The target is an MmcQ/YjbR family DNA-binding protein from Bacillota.

Target sequence: MERGEIFREIEKFGGAVYDHPFEEDAETAVLRHAHTRRWFGVWIRVPKRYFGEGEGGEFCLNVKCPPDLSAALRQNYAAVLPAWHMNKLHWVTLRLHGDLPDGEIAQLLRLSYDMTLPRRQPRPPFG

Starting minibinder sequence: ELEELNKEFEKEVKKAREELGIDVSPIIEEYKKYKEAYEKLMKEETDESSPRYQQKLFSINHGMSKLIDRLIKLQ

Computed backbone of the complex, before any changes:
């Protein structure tokens, strides 16, 4: 899944934007809610040594993920790893050209977006 | 990740000094500021799921990683 495809996917969410907030790094893109500015993804080059694969870097996608799902995905997909640069309980790093299908990358990206929406609903009747 | 970044930073500082003979003190001082920010974050923030914690953690790790990249480019 390429950079342009990721940006086209978040356009479908209706409330997502991206920017490049790091002066020293024009490549890293933060995917955020337009209204709240909250992060739901980061497109970033990860050193290949993090994957045990020698020299160089590879662009990956960090997304927020529930810890139980994160554990299951990391067990089932080599392309899903503990998040680069972020809290490893609540975020994962997704390799974009591995064993994780593009459709599942898109679903995880949508899940991260939905999880980071502001909560404005009344408390449920039972709790 | 901090411990691994620290080890890599020290390795690249040594290589830059030995191979280039250049004073890399400004990069060392900047890296120390990130280490101090990391310690402050760990002390002050107890909710690792908070957006503030996660954004600060990313920015610190990213900054440290970029300084290491700077040292590698000098070689």
């Amino acid at each position: 899944m390429e950079r342009g495809e990721i940006f086209r996917e978040i356009e479908k969410f209706g409330g997502a934007v991206y920017d490049h907030p790091f002066e020293e790094d024009a490549e890293t893109a933060v995917l955020r809610h337009a209204h709240t500015r909250r992060w739901f993804g980061v497109w970033i080059r990860v050193p290949k040594r993090y994957f045990g694969e020698g020299e160089g870097g590879e662009f990956c996608l960090n997304v927020k993920c529930p810890p139980d799902l994160s554990a299951a995905l990391r067990q089932n997909y080599a392309a899903v790893l503990p998040a680069w640069h972020m809290n490893k309980l609540h975020w994962v790093t997704l390799r974009l050209h591995g064993d994780l299908p593009d459709g599942e990358i898109a679903q995880l990206l949508r899940l991260s977006y939905d999880m980071t929406l502001p909560r404005r609903q009344p408390r449920p009747p039972f709790g | 990740e901090l411990e691994e970044l620290n080890k890599e930073f020290e390795k690249e500082v040594k290589k830059a000094r030995e191979e280039l003979g250049i004073d890399v003190s400004p990069i060392i001082e900047e890296y120390k500021k990130y280490k101090e920010a990391y310690e402050k974050l760990m002390k002050e923030e107890t909710d690792e799921s908070s957006p503030r914690y996660q954004q600060k953690l990313f920015s610190i790790n990213h900054g440290m990683s970029k300084l290491i990249d700077r040292l590698i480019k000098l070689q």

Every structure and effect on binding described here is a computational prediction, not a measurement.

## Trial 1

Q: What do Q54D, Q55L and K66Q do to the starting binder?

A: Computed binding holds about level, and the starting design remains the incumbent. D54 keeps the hydrogen bond to target W91, and L55 still rests against target W39. Q66 gives up a salt bridge to target D25, which suggests that this pairing is dispensable.

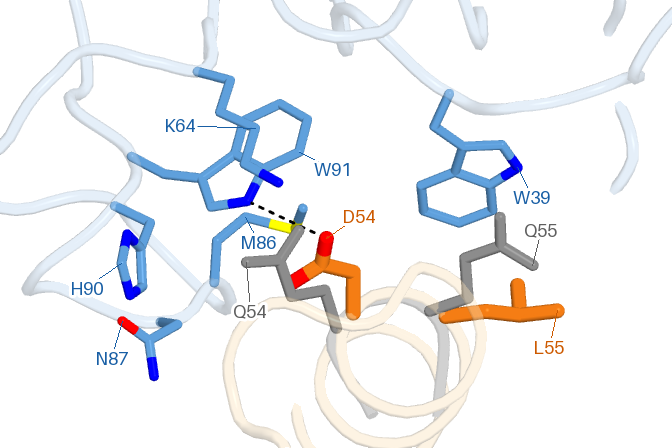
Q54D and Q55L near target W39 and W91, with old side chains gray, new ones orange and target residues blue. The close-ups each come from a single predicted structure, whose polar contacts are dashed; a bond that most other predictions lack is treated as absent in the text.

## Trial 2

Q: How does the binder fare with E1Q, Q54D and Q55E?

A: It is predicted to bind more tightly and becomes the incumbent. E55 adds a hydrogen bond to the backbone of target W39, plausibly because a carboxylate is a good acceptor, while D54 still bonds to target W91. Q1 lets go of target W84, H85 and K88, so those contacts appear unnecessary.

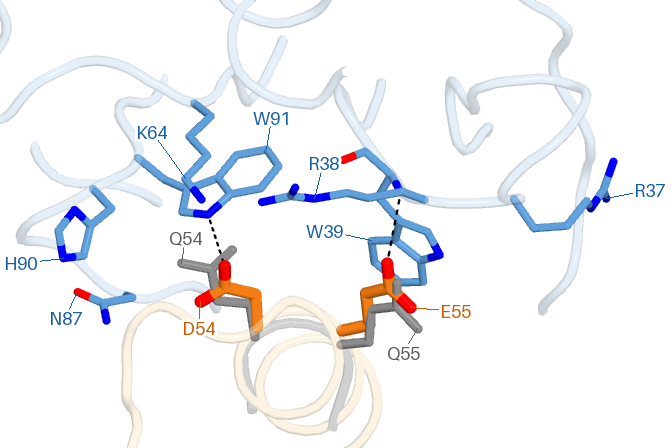
Q54D and Q55E beside target R38, W39 and W91.

## Trial 3

Q: What follows from E30L and D54H?

A: Computed binding goes down, and both are dropped. Binder position 30 has no stable contact before or after, so suspicion falls on H54. Its ring lies against target W39, M86 and W91 but lacks the aspartate's hydrogen bond, and neighboring binder E55 loses its bond to target W39.

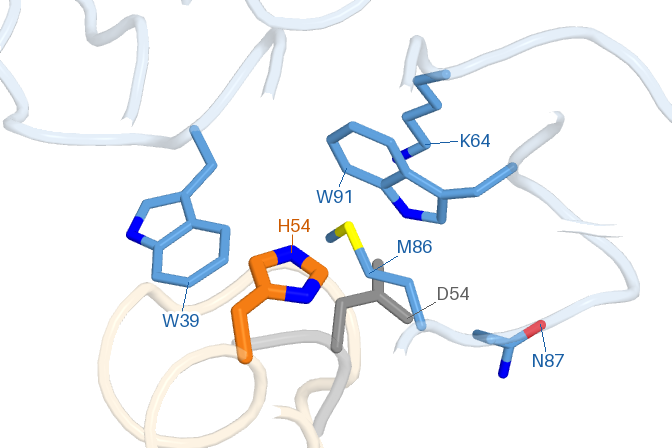
D54H among target W39, M86 and W91.

## Trial 4

Q: What if the binder takes E48R, D54E and F58M?

A: The calculation has no clear preference, so the incumbent stays. E54 gains a salt bridge to target K64, but R48 loses a backbone hydrogen bond to target N87, and M58 lacks the phenylalanine's contacts with target F22 and T28. Gains and losses may cancel.

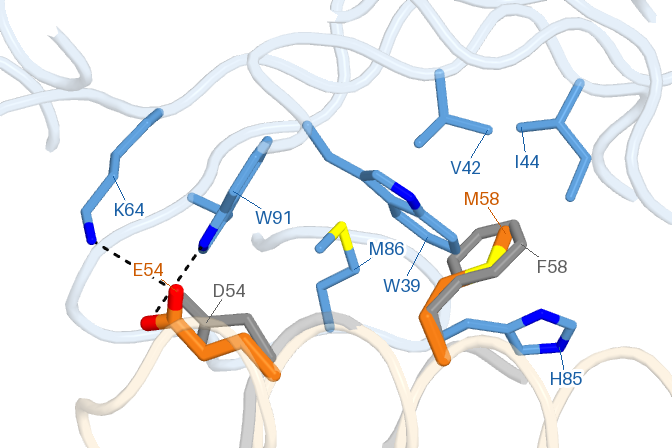
F58M and D54E with target W39, V42, I44, K64 and W91.

## Trial 5

Q: Where do Q1D, E48P and D54N lead?

A: To a better predicted binder, and all three carry forward. N54 trades a hydrogen bond to target W91 for one to the backbone of target N87; unlike aspartate, its amide can donate as well as accept. In the binder's loop, P48 settles against target H90, while D1 only grazes target K88. No single change can be credited.

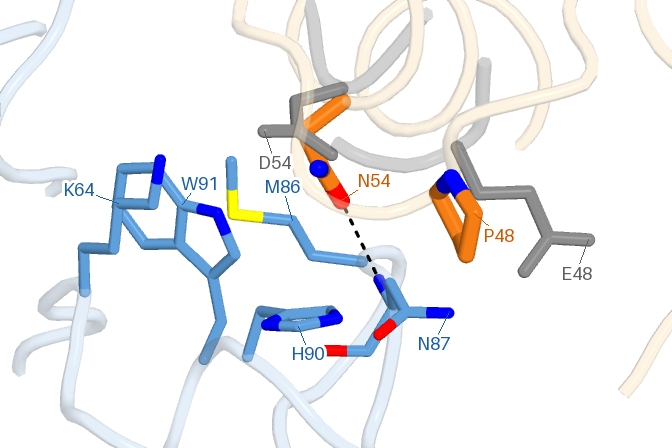
D54N and E48P near target N87, H90 and W91.

## Trial 6

Q: How does the calculation judge E8D, E55K and N61D?

A: It disfavors them, and the incumbent stands. The shorter D8 loses the salt bridge to target R49, while K55 and D61 lose hydrogen bonds to the target backbone at W39 and H85. The binder shifts, and a new salt bridge from its D47 to target R38 apparently cannot compensate.

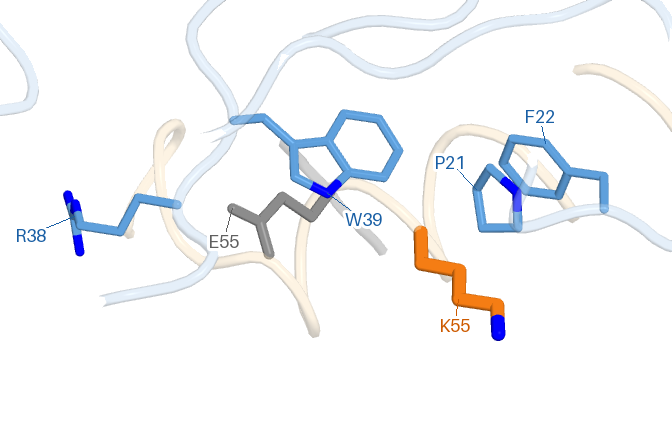
E55K beside target F22, R38 and W39.

## Trial 7

Q: What is the effect of P51I with N54Y?

A: Computed binding falls sharply, and the pair is discarded. I51 adds contact with target T116. Y54 spreads across target K64, N87, H90 and W91 but forfeits the hydrogen bond to N87. Binder F58 also loses its backbone bond to target H85, so the bulky tyrosine may disturb how the helix sits.

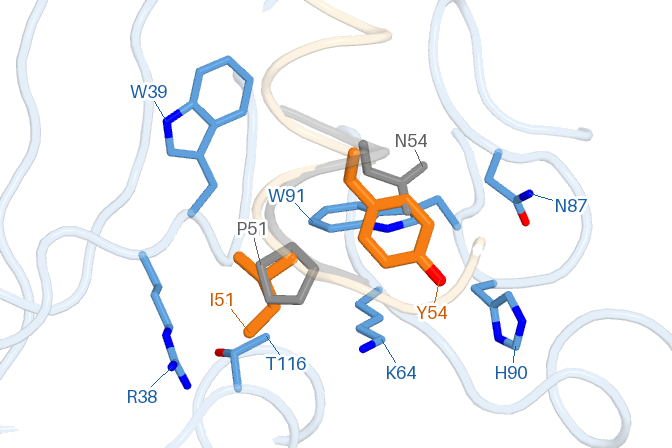
N54Y and P51I with target R38, N87, W91 and T116.

## Trial 8

Q: What comes of N54L, E55M and H62N?

A: A far poorer predicted binder, which is not kept. The replaced residues hydrogen-bond to target N87, W39 and D25 in the incumbent, and disturbing them together may be too much. The variant cannot be placed reliably on the target, so its own contacts are unknown.

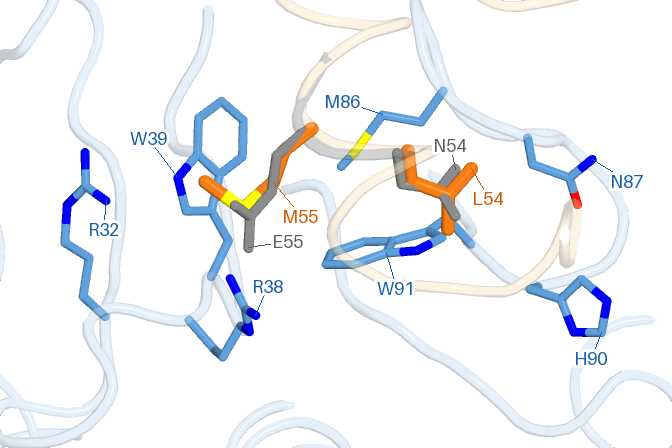
E55M and N54L, with the variant overlaid on the incumbent's pose, near target W39, N87 and W91.

## Trial 9

Q: How do P51E, N54D and E55L play out?

A: The variant is predicted to bind much more weakly and is set aside. D54 forms a salt bridge with target K64, whereas E51 touches target R38 without forming one. Hydrogen bonds to the target backbone at N87, W39 and H85 disappear, which may outweigh the new charge pair.

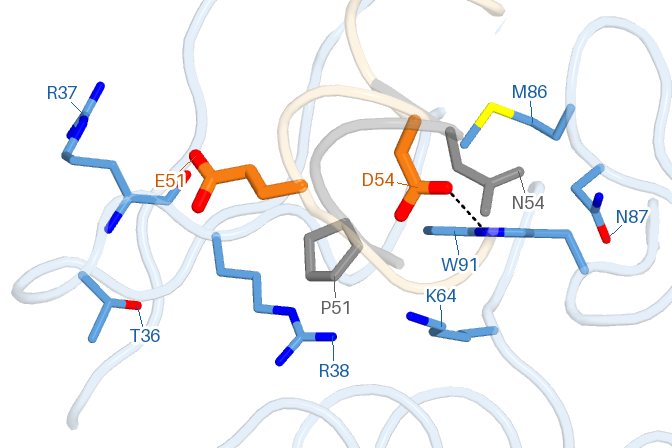
N54D and P51E near target R38, K64 and W91.

## Trial 10

Q: What happens with P48H, N54H and E55M?

A: The calculation strongly disfavors them, leaving the incumbent in place. H48 loses the proline's contact with target H90. H54 and M55 both lean on target W39, but their predecessors' hydrogen bonds are gone and the binder moves. Here, added packing seems a poor substitute for those bonds.

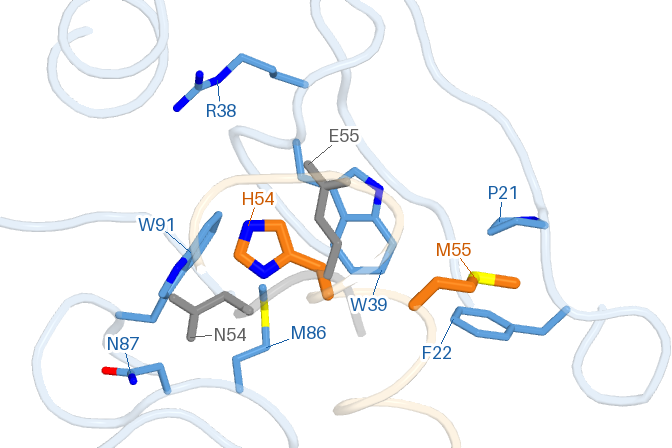
N54H and E55M among target F22, W39, M86 and W91.

## Trial 11

Q: And N54L, E55Y and R70K?

A: Predicted binding is about the same, so none is adopted. L54 meets target W39 and Y55 meets target P21 and F22, both without hydrogen bonds, and K70 drops the salt bridge to target E24. The binder repositions, pairing its D47 and D69 with target R38 and R49, which may offset the losses.

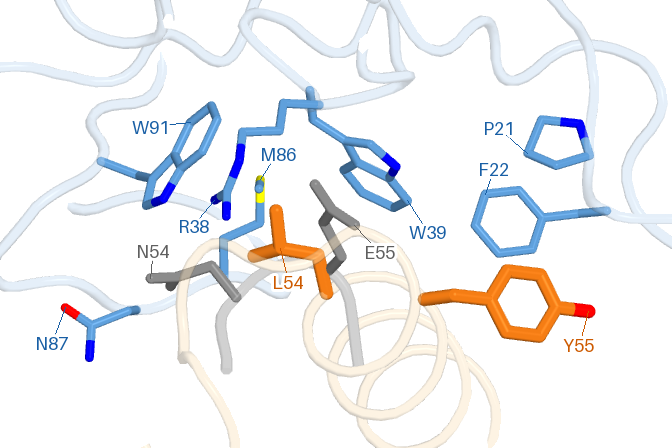
N54L and E55Y beside target P21, F22 and W39.

## Trial 12

Q: What does pairing P51I with K66L do?

A: Computed binding goes up, making this the incumbent. The branched I51 keeps contact with target R38 and reaches target T116, while L66 lies against target D25 without the lysine's salt bridge. Either change could be responsible. Since P51I also appears in trial 7, N54Y is the likelier cause of that decline.

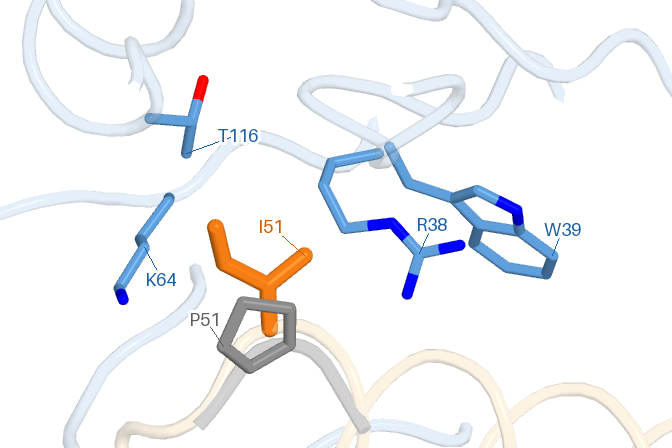
P51I with target R38 and T116.

## Trial 13

Q: How do R52M and L66M compare with the incumbent?

A: They are about even in the calculation and are not retained. M52 still touches target R38 and removes a positive charge from beside it, while M66 contacts target E24 instead of D25. The repulsion between the two arginines seems to cost little.

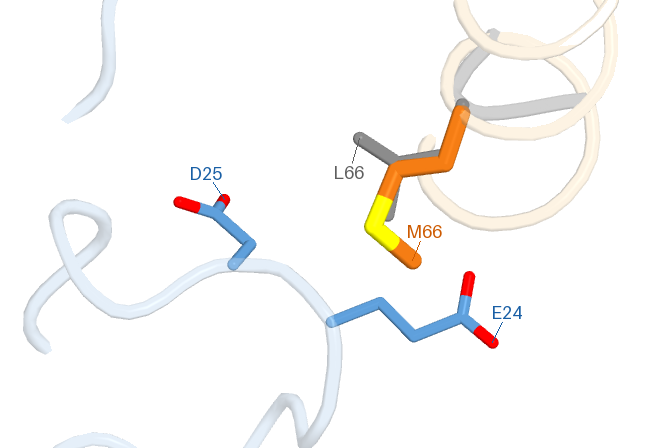
L66M near target E24 and D25.

## Trial 14

Q: What results from D1S and R52Y?

A: The design is a poorer predicted binder, and the incumbent continues. S1 loses only glancing contacts with target H85 and K88. Y52 scarcely reaches target R38, against which the flexible arginine lies, so lost packing may matter more than relief from like charges.

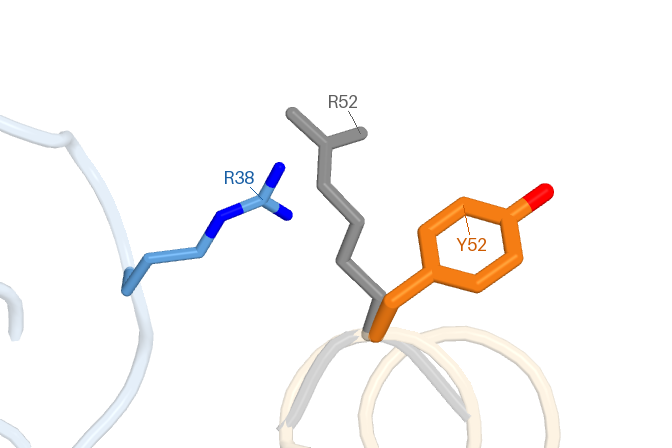
R52Y beside target R38.

## Trial 15

Q: How does the binder respond to E8Q, E55V and L66F?

A: Its computed binding drops steeply, so the changes are dropped. Neutral Q8 cannot form the salt bridge to target R49. V55 loses both the bond to target W39 and a salt bridge that the incumbent's E55 makes with target R38. F66 lies on target E24, which no longer pairs with binder R70. These polar losses plausibly add up.

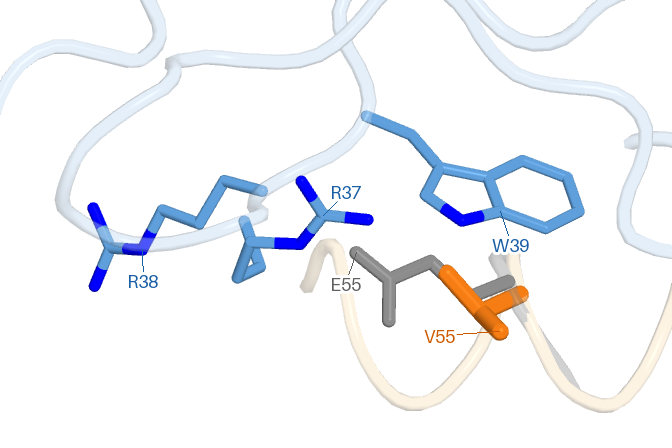
E55V with target R37, R38 and W39.

## Trial 16

Q: What about E55R, L57A and F58Y?

A: They are heavily disfavored by the calculation and go no further. R55 reverses the charge that pairs with target R38, and the small A57 no longer reaches target M86. Y58 hydrogen-bonds to target D25 and T28 but leaves target V42 and M86. The binder shifts, perhaps because charge pairing and nonpolar fit suffer together.

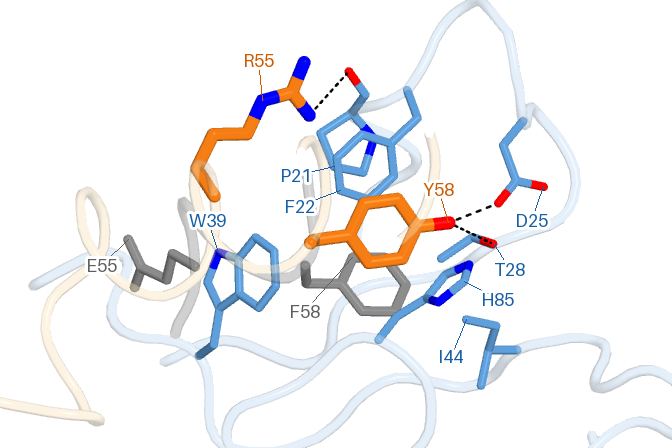
F58Y and E55R among target F22, D25, T28 and W39.

## Trial 17

Q: Where do L57K, N61D and L66R leave the design?

A: It is predicted to bind more weakly, so the incumbent holds. D61 loses the hydrogen bond to the backbone of target H85, and K57 brings a charge beside the target's nonpolar M86. Either might outweigh the new bond from R66 to the backbone of target E24.

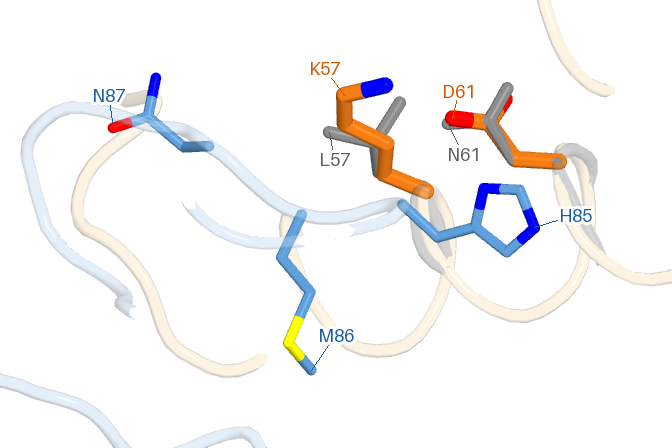
L57K and N61D near target H85 and M86.

## Trial 18

Q: What do D1Q, R52D and E55Q bring?

A: Computed binding goes down, and none is kept. Q1 remains marginal to the interface, and D52 loses contact with target R38 despite its opposite charge. Q55 preserves the hydrogen bond to target W39 but not the salt bridge to target R38, suggesting that engaging this arginine matters.

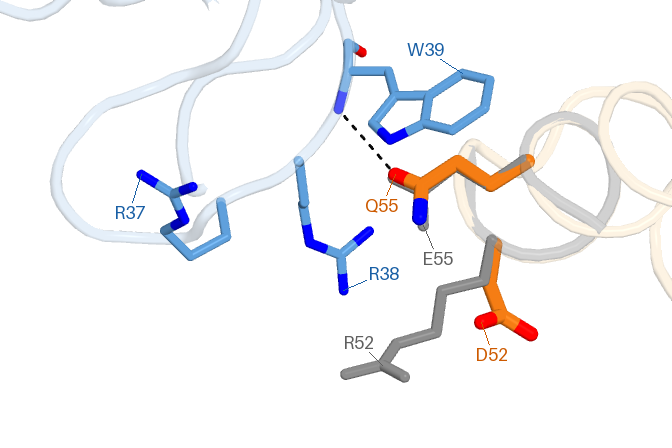
E55Q and R52D beside target R38 and W39.

## Trial 19

Q: How do P48H, L57N and R70H turn out?

A: They make a much poorer predicted binder, and the incumbent is retained. H48 finds no lasting contact, polar N57 leaves target M86, and H70 loses the salt bridge to target E24. Each of the latter two contacts is also lost without net cost in trial 4 or 11, so the contacts do not fully explain the drop.

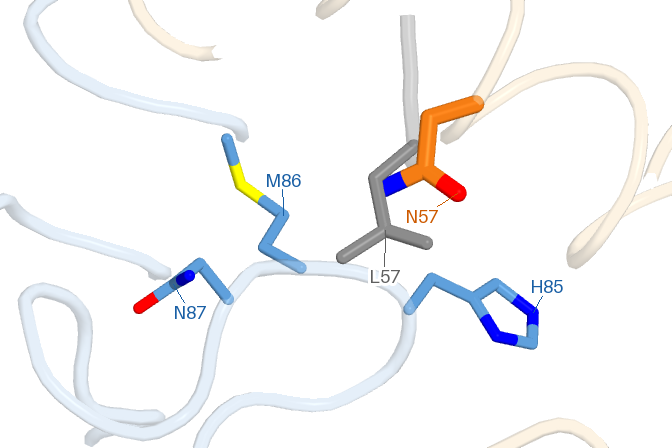
L57N with target H85, M86 and N87.

## The resulting design

The best design is the incumbent from trial 12: DLEELNKEFEKEVKKAREELGIDVSPIIEEYKKYKEAYEKLMKEETDPSSIRYNEKLFSINHGMSLLIDRLIKLQ

It differs from the start by E1D, E48P, P51I, Q54N, Q55E and K66L, and is predicted to bind far more tightly, with a confidently modelled interface.

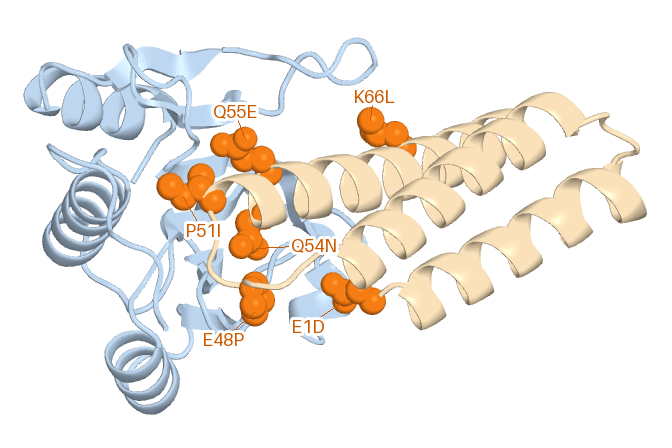
The final complex, with the target pale blue, the binder pale orange and side chains that differ from the start as orange spheres.

## What this target wants

The predictions favor an interface carried by the binder's third helix. At its center, F58 sits among target F22, T28, W39, V42, I44, H85 and M86, with L57 also covering target M86. Nonpolar side chains appear to suit both positions: methionine at 58 is tolerated in one combination, while variants with tyrosine at 58, or a small or polar residue at 57, fare worse.

Around this center, the predictions favor hydrogen bonds to the target's backbone: binder N54 to N87, binder E55 to W39 and binder N61 to H85. That suggests compact amides at 54 and 61, and at 55 a glutamate that can also pair with target R38. Binder I51 and L66 are favored together, and position 52 seems to need a long, flexible side chain against target R38. Binder H62 hydrogen-bonds to target D25, and binder E8 and R70 form salt bridges with target R49 and E24.

The calculation disfavors designs with a ring at binder position 54 or a positive charge at 55, and usually those that trade the bonds to the target's backbone for packing alone. Because every trial combines changes, these preferences for single positions remain inferences.